User: My target is a dTDP-4-dehydrorhamnose 3,5-epimerase family protein from the Terrabacteria group.

Target sequence: MRVHGAVARRLKVNRDASGILVEVLRADWPDVFDAEARPFAQTYYSITPAGLARDETVWHVHQLQEDRFAVANGDIVLALWDGRPESPTRGTLDLLPMGASMPDDHQHAVLIPRRVHHGFLVAGSRPATLMNFPTKLYNPRDEGRDAFAAVGACFHDGQPFTWTRVREMLAS

Starting nanobody, numbered sequentially: QVQLQESGGGLVQAGGSLRLSCAASGSIVSKNEMTWYRQAPGKQREWVATMRVSGTTNYASSVEGRFTLSRDNAKNTVYLQMNSLKPEDTAVYYCNLFRLFGDYWGQGTQVTVSS

In silico complex, binder last:
Amino acid sequence: MRVHGAVARRLKVNRDASGILVEVLRADWPDVFDAEARPFAQTYYSITPAGLARDETVWHVHQLQEDRFAVANGDIVLALWDGRPESPTRGTLDLLPMGASMPDDHQHAVLIPRRVHHGFLVAGSRPATLMNFPTKLYNPRDEGRDAFAAVGACFHDGQPFTWTRVREMLAS
Amino acid sequence: QVQLQESGGGLVQAGGSLRLSCAASGSIVSKNEMTWYRQAPGKQREWVATMRVSGTTNYASSVEGRFTLSRDNAKNTVYLQMNSLKPEDTAVYYCNLFRLFGDYWGQGTQVTVSS
Repeated sequence: MRVHGAVARRLKVNRDASGILVEVLRADWPDVFDAEARPFAQTYYSITPAGLARDETVWHVHQLQEDRFAVANGDIVLALWDGRPESPTRGTLDLLPMGASMPDDHQHAVLIPRRVHHGFLVAGSRPATLMNFPTKLYNPRDEGRDAFAAVGACFHDGQPFTWTRVREMLAS
Repeated sequence: QVQLQESGGGLVQAGGSLRLSCAASGSIVSKNEMTWYRQAPGKQREWVATMRVSGTTNYASSVEGRFTLSRDNAKNTVYLQMNSLKPEDTAVYYCNLFRLFGDYWGQGTQVTVSS
């Protein structure tokens, strides 16, 4: 991850004749967990249909919580935009392909820092099951949503961020 | 393993032209975003032009109208035609193959524009 403070922790995939087992968050992982600063607060999952994004023209952002994303089924491209004025990586877009059907080195738990804009696109033909382990309980006043156009997020060539261009990258 | 080979750099007088080539190993040029960057000594790497998978081309404002991207899918090669060259175009030019799973970079080719 190029975005300052973002962590893409590679997960170990344990395989046997019965399938796979993947630990997605552990209390002894200091890069993504700390009992005081980054505690367990809740976990949830979402299922997003193939081809869709969360969301098509809107970023998600939190002022108080950090997120920890992992994909339990299906595949995504995670996007992070660093618009933080104080950040050494301000103006950076991270795109991370991750998911259960991808090679084992694309199995990640991703820590998303506060005030980093984020979203994802479902890749491939299957729905994606995204797990999240936020560092705080649900707070509707901390559920920021900002339009792509208002944030001014852009690709490496300065062109405005769109999921359409990411879909082009996936269609090879 | 993808490998990129730039060629076509050299010394040219202001107002002149050069054509840079970036040949990729394998049939991947039409399937990936291909980008040219340049870096003058002591300066940050600067985006020059991108060819999207769709074939759409985008250019930095400093080169638009003077530089043209094209690709030859049969030869797995992208070309940068540089016309009306200026001394400020002097740099090492790098070809980049942009992927969601990581970038590949060529070794660079030197372009020097004398006044």

What is the site like?

Advisor: It combines a target helix around Arg165 to Ala171, nonpolar strand residues Val77, Leu95 and Pro97, and loops bearing His106, His156, Asp157, Gln159 and Ser172. Every structure, gain and loss here is a computational estimate, not a measurement.

User: Binder Val53 grazes target Glu168. Binder Leu100 meets target Val77, Leu95, Pro97, Met169 and Leu170, and its neighbor Phe101 meets target Pro97, Met102 and His106. What do V53R, L100I and F101L do?

Advisor: The modelled interface improves, making this variant the current lead. Arg53 lies against target Glu168 and Ala171 and hydrogen-bonds to the latter's backbone. Ile100 loses target Leu95, Leu101 keeps only Pro97, and binder Lys31 leaves target Ser172. The new helix contacts may outweigh these losses, though no mutation is tested alone.

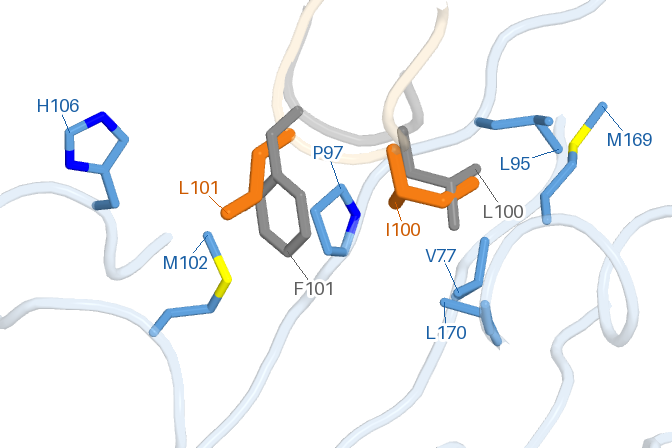
L100I and F101L near target Val77, Pro97 and Met169, with old side chains gray, new ones orange and target residues blue. Dashes in these pictures mark polar contacts in a single prediction; some don't hold up in repeat predictions, and the text doesn't count them.

User: What about I100V and L101D in CDR3, where Ile100 touches the target's nonpolar patch and Leu101 its Pro97?

Advisor: Predicted affinity is lower, so the lead stands. The contacts shift: Val100 meets target Asp75 and Ala123, and Asp101 meets target Ser101. A shorter side chain and a charge probably suit the greasy patch poorly.

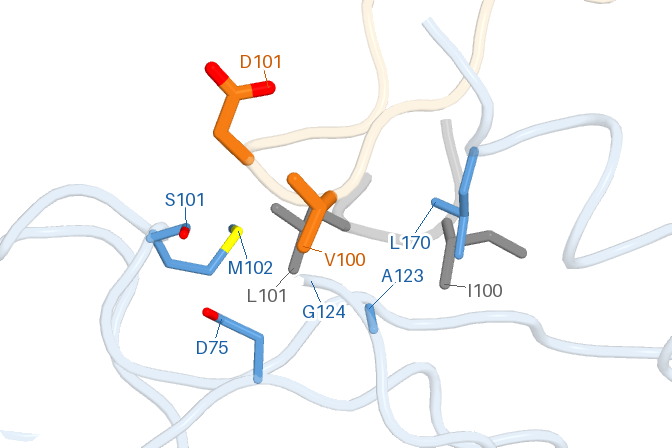
I100V and L101D near target Asp75, Ser101 and Ala123, with the old binder laid onto the new pose.

User: Binder Arg53 bonds to target Ala171, and binder Phe98 rests on target Met169. How do R53P and F98Y fare?

Advisor: The variant is inferior by the score and is dropped. Tyr98 keeps Met169 and binder Lys31 regains target Ser172, but Pro53 touches only target Glu168. Proline cannot donate a hydrogen bond, which may contribute.

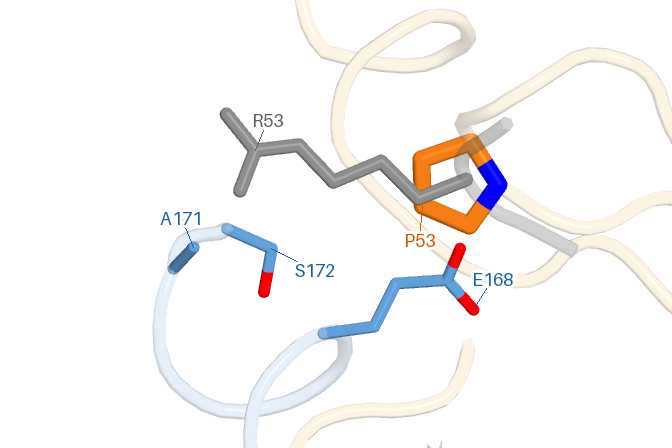
R53P beside target Glu168, Ala171 and Ser172.

User: And F98Y with R52Y? Besides Phe98 on target Met169, that changes Arg52, which touches target Arg165 and forms a salt bridge with Glu168.

Advisor: This is computed to be strongly unfavorable, and the lead stays. No reliable pose emerges, so new contacts are unknown. Neutral tyrosine cannot keep the salt bridge, a plausible cost.

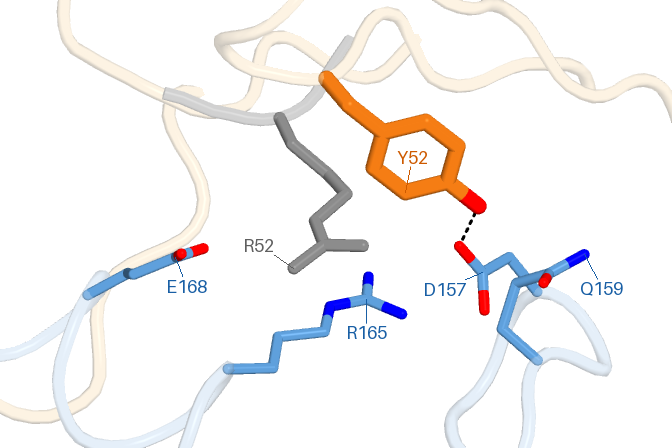
R52Y near target Asp157, Arg165 and Glu168.

User: Binder Ile28 has no steady contact, and Leu101 touches only target Pro97. What follows from I28T and L101F?

Advisor: The variant is expected to be a stronger binder and becomes the current lead. Phe101 reaches target Pro97, Met102 and His106, and binder Arg53 adds a hydrogen bond to target Glu168's backbone. Thr28 makes no steady contact, so the ring's broader coverage is the likelier cause, though unproven.

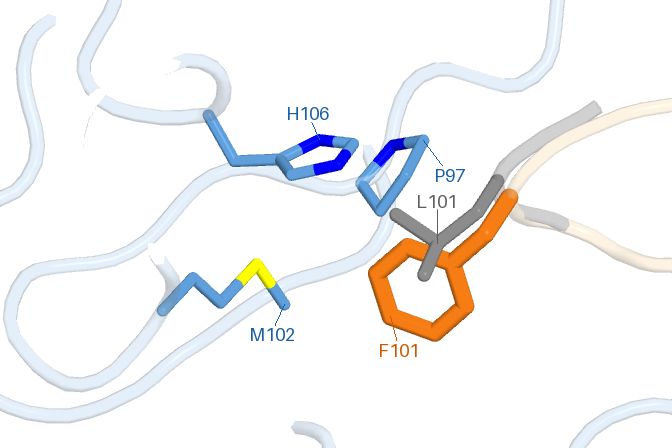
L101F beside target Pro97, Met102 and His106.

User: Binder Thr50 hydrogen-bonds to target His156, Asn58 bonds to target Asp157 and touches Gln159, and Phe101 covers the target's Pro97 area. What about T50A, N58S and F101L?

Advisor: The modelled interface deteriorates sharply, leaving the lead in place. The binder cannot be placed with confidence. Alanine lacks a hydroxyl and the other replacements are smaller, so several contacts may weaken together.

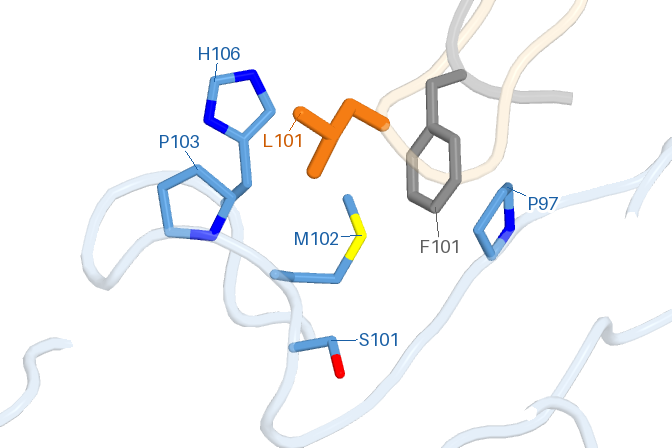
F101L near target Pro97, Met102 and His106.

User: Consider T35M, R53E and N58Y. Thr35 hydrogen-bonds to target His156, Arg53 to the target helix backbone, and Asn58 to target Asp157.

Advisor: Predicted affinity is far lower, and none is kept. Without a trustworthy pose, I can only infer that glutamate is repelled by target Glu168, or that the larger side chains disrupt bonding to the target loop.

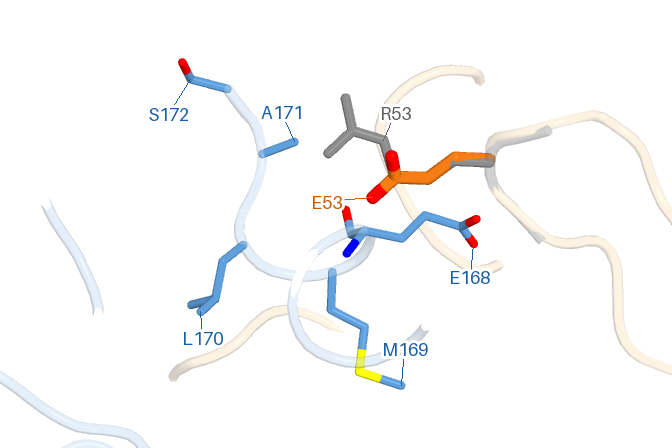
R53E near target Glu168 and Ala171, with the variant laid onto the earlier design's pose.

User: What do R53F, I100Y and F101M do? The old residues touch the target's helix end, nonpolar patch and Pro97 area, respectively.

Advisor: This variant is far inferior by the score, so the lead holds. Its placement is uncertain. Phenylalanine lacks arginine's side-chain hydrogen-bond donors, and tyrosine may be too bulky for the patch.

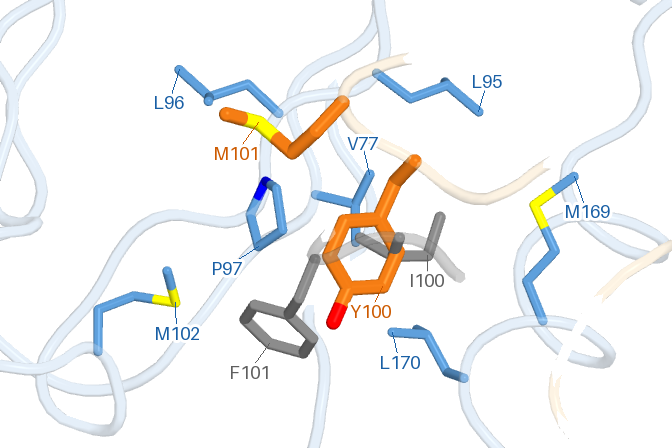
I100Y and F101M near target Val77, Pro97, Met102 and Leu170.

User: Binder Val29 has no steady contact, Arg52 pairs with target Glu168, and Arg53 bonds to the target helix. How about V29I, R52T and R53P?

Advisor: A much weaker binder is expected, and the lead is unchanged. No dependable pose results. Removing both CDR2 arginines probably sacrifices the salt bridge and backbone bonds together.

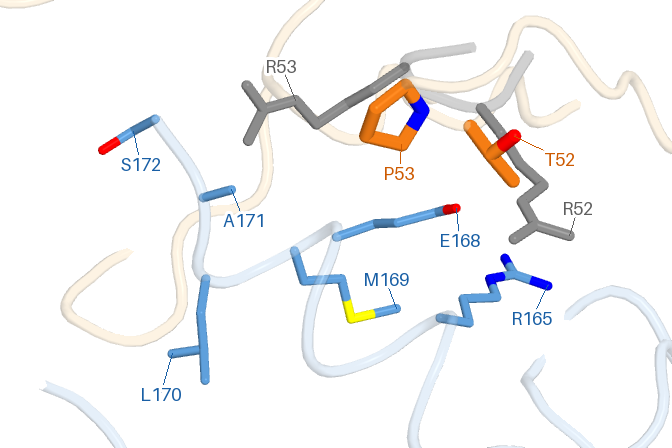
R52T and R53P near target Arg165, Glu168 and Ala171.

User: Binder Asn32 lacks a steady contact, while Phe101 touches target Pro97, Met102 and His106. What happens with N32Y and F101Y?

Advisor: Predicted affinity is higher, and both enter the current lead. Tyr32 reaches target Ser172, while Tyr101 keeps Pro97 and His106 but loses Met102. The added reach from CDR1 may help, but the two effects cannot be separated.

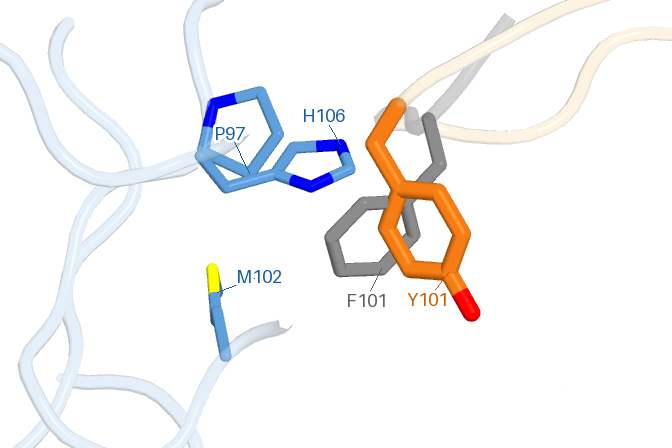
F101Y beside target Pro97, Met102 and His106.

User: And T50L with N58R, where Thr50 bonds to target His156 and Asn58 to target Asp157?

Advisor: The pair is computed to be highly unfavorable and is discarded. Arg58 forms a salt bridge with Asp157 and still touches target Gln159. However, Leu50 leans on Asp157 instead of bonding to His156, and binder Glu33 loses target Met169. A new charge pair apparently cannot replace the earlier polar fit.

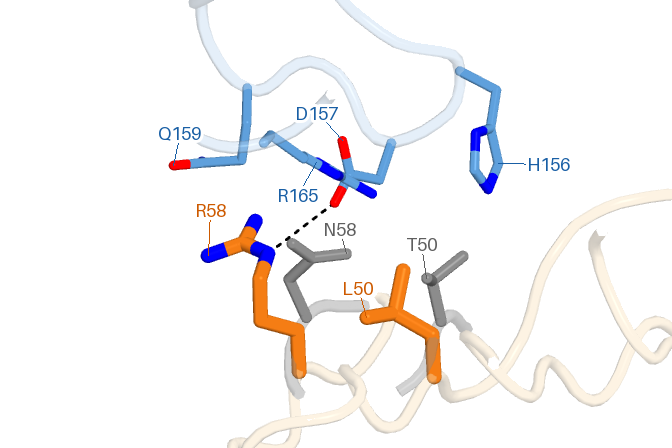
T50L and N58R near target His156, Asp157 and Gln159.

User: Binder Ser54 just brushes target Glu168, and Ile100 sits against target Val77, Leu95, Met169 and Leu170. What of S54D and I100F?

Advisor: The modelled interface deteriorates greatly, so the lead remains. There is no convincing pose to inspect. Aspartate may repel Glu168, and a rigid ring may crowd the patch.

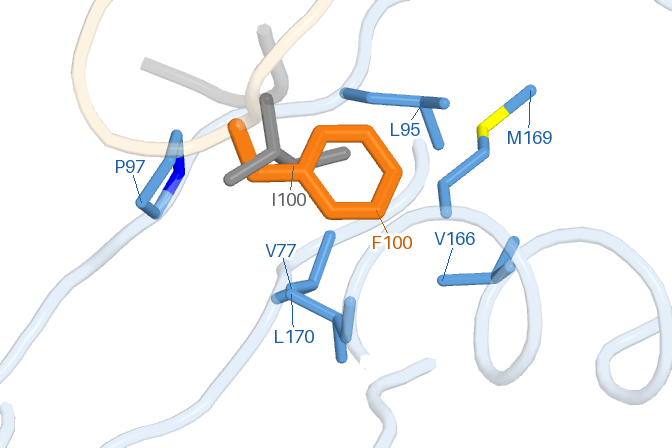
I100F among target Val77, Leu95, Met169 and Leu170.

User: How do Y32R and Y101D compare? Tyr32 touches target Ser172, and Tyr101 touches target Pro97 and His106.

Advisor: By the score, the variant is far inferior and is set aside. Arg32 hydrogen-bonds to target Ala171's backbone, and Asp101's backbone to His106. Binder Arg53 gains a bond to Ser172's backbone, and Phe98 reaches target Pro97 and Leu170. Meanwhile, binder Asn58 loses target Gln159, and Ile100 loses target Val77. Trading aromatic packing for charges probably costs more than the new contacts return.

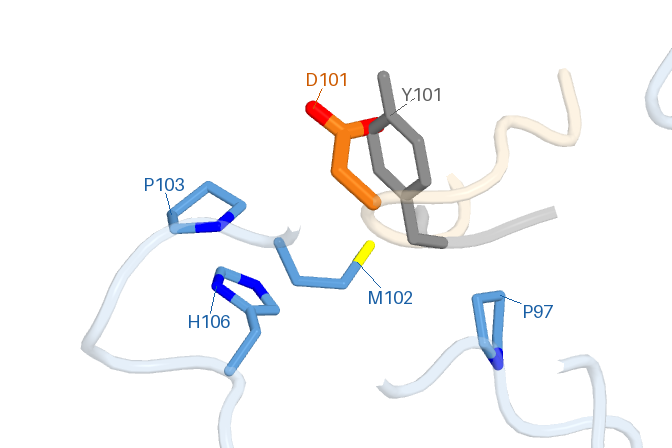
Y101D near target Pro97, Met102 and His106.

User: What about Y32D, E33I and I100L? Tyr32 meets target Ser172, Glu33 pairs with target Arg165 and touches Met169, and Ile100 occupies the nonpolar patch.

Advisor: Predicted affinity is much lower, and the lead stays. The pose is unresolved. Leucine fits the patch in the starting design, so losing the salt bridge or the Tyr32 contact seems the likelier cause.

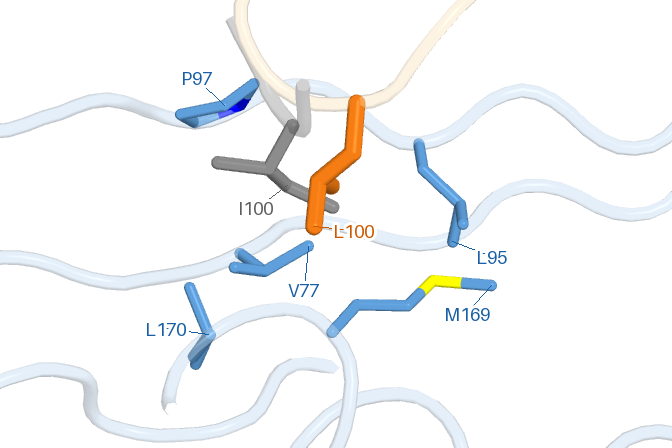
I100L among target Val77, Leu95, Pro97 and Met169.

User: With binder Asn58 bonded to target Asp157 and Ile100 on the patch, what do N58S and I100M do?

Advisor: The variant is expected to be a far weaker binder and is not adopted. Met100 keeps the patch and adds target Pro97, but Ser58 hardly reaches Asp157. Binder Thr50 loses its bond to target His156, and Glu33 loses target Met169. Serine may be too short to hold that target loop, though methionine could also contribute.

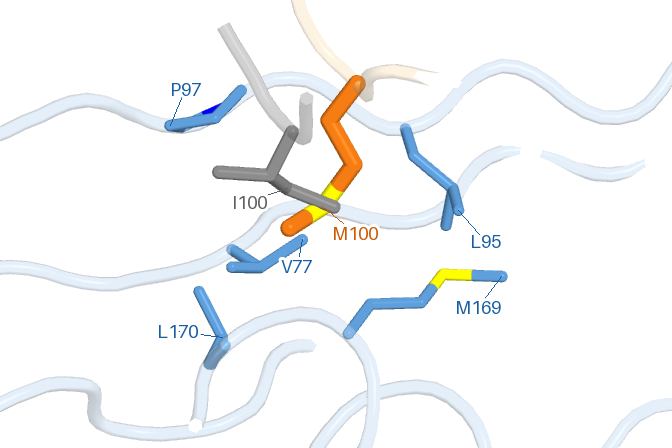
I100M among target Val77, Leu95, Pro97 and Leu170.

User: And F98I with I100F? Phe98 rests on target Met169, which Ile100 also touches within the patch.

Advisor: These are computed to be very unfavorable, so the lead is retained. No credible pose appears. Swapping the ring and the branched side chain preserves overall hydrophobicity, which suggests that shape matters here.

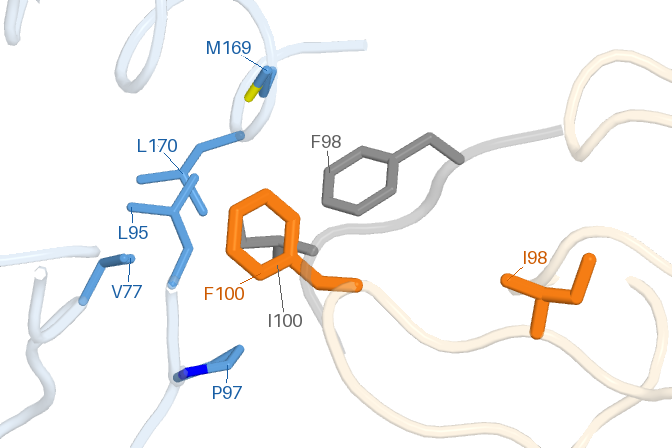
F98I and I100F near target Val77, Leu95 and Met169.

User: Which design is best overall?

Advisor: The current lead, carrying I28T, N32Y, V53R, L100I and F101Y, is far superior to the start by the score, and its interface is confidently predicted.

Final sequence: QVQLQESGGGLVQAGGSLRLSCAASGSTVSKYEMTWYRQAPGKQREWVATMRRSGTTNYASSVEGRFTLSRDNAKNTVYLQMNSLKPEDTAVYYCNLFRIYGDYWGQGTQVTVSS

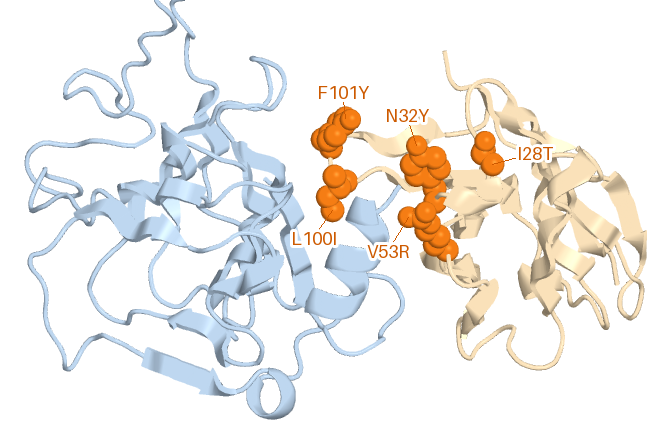
The final complex, with the target pale blue, the binder pale orange and side chains that differ from the start as orange spheres.

User: What does this target want from a binder?

Advisor: Because mutations come in groups, individual preferences are inferences. The predictions favor a branched aliphatic Ile100 on the nonpolar patch, flanked by aromatics: Phe98 on target Met169, and tyrosine or phenylalanine at binder position 101 against target Pro97 and His106.

Along the helix, they favor binder Glu33 and Arg52 pairing with target Arg165 and Glu168, respectively, Arg53 bonding to the target backbone, and possibly Tyr32 against target Ser172. Compact, polar Thr50 and Asn58 on the binder supply hydrogen bonds to target His156 and Asp157.

They disfavor variants with a ring at binder position 100, aspartate at 101, acids near target Glu168, or replacements for these salt-bridging and hydrogen-bonding residues, even when new contacts appear in exchange.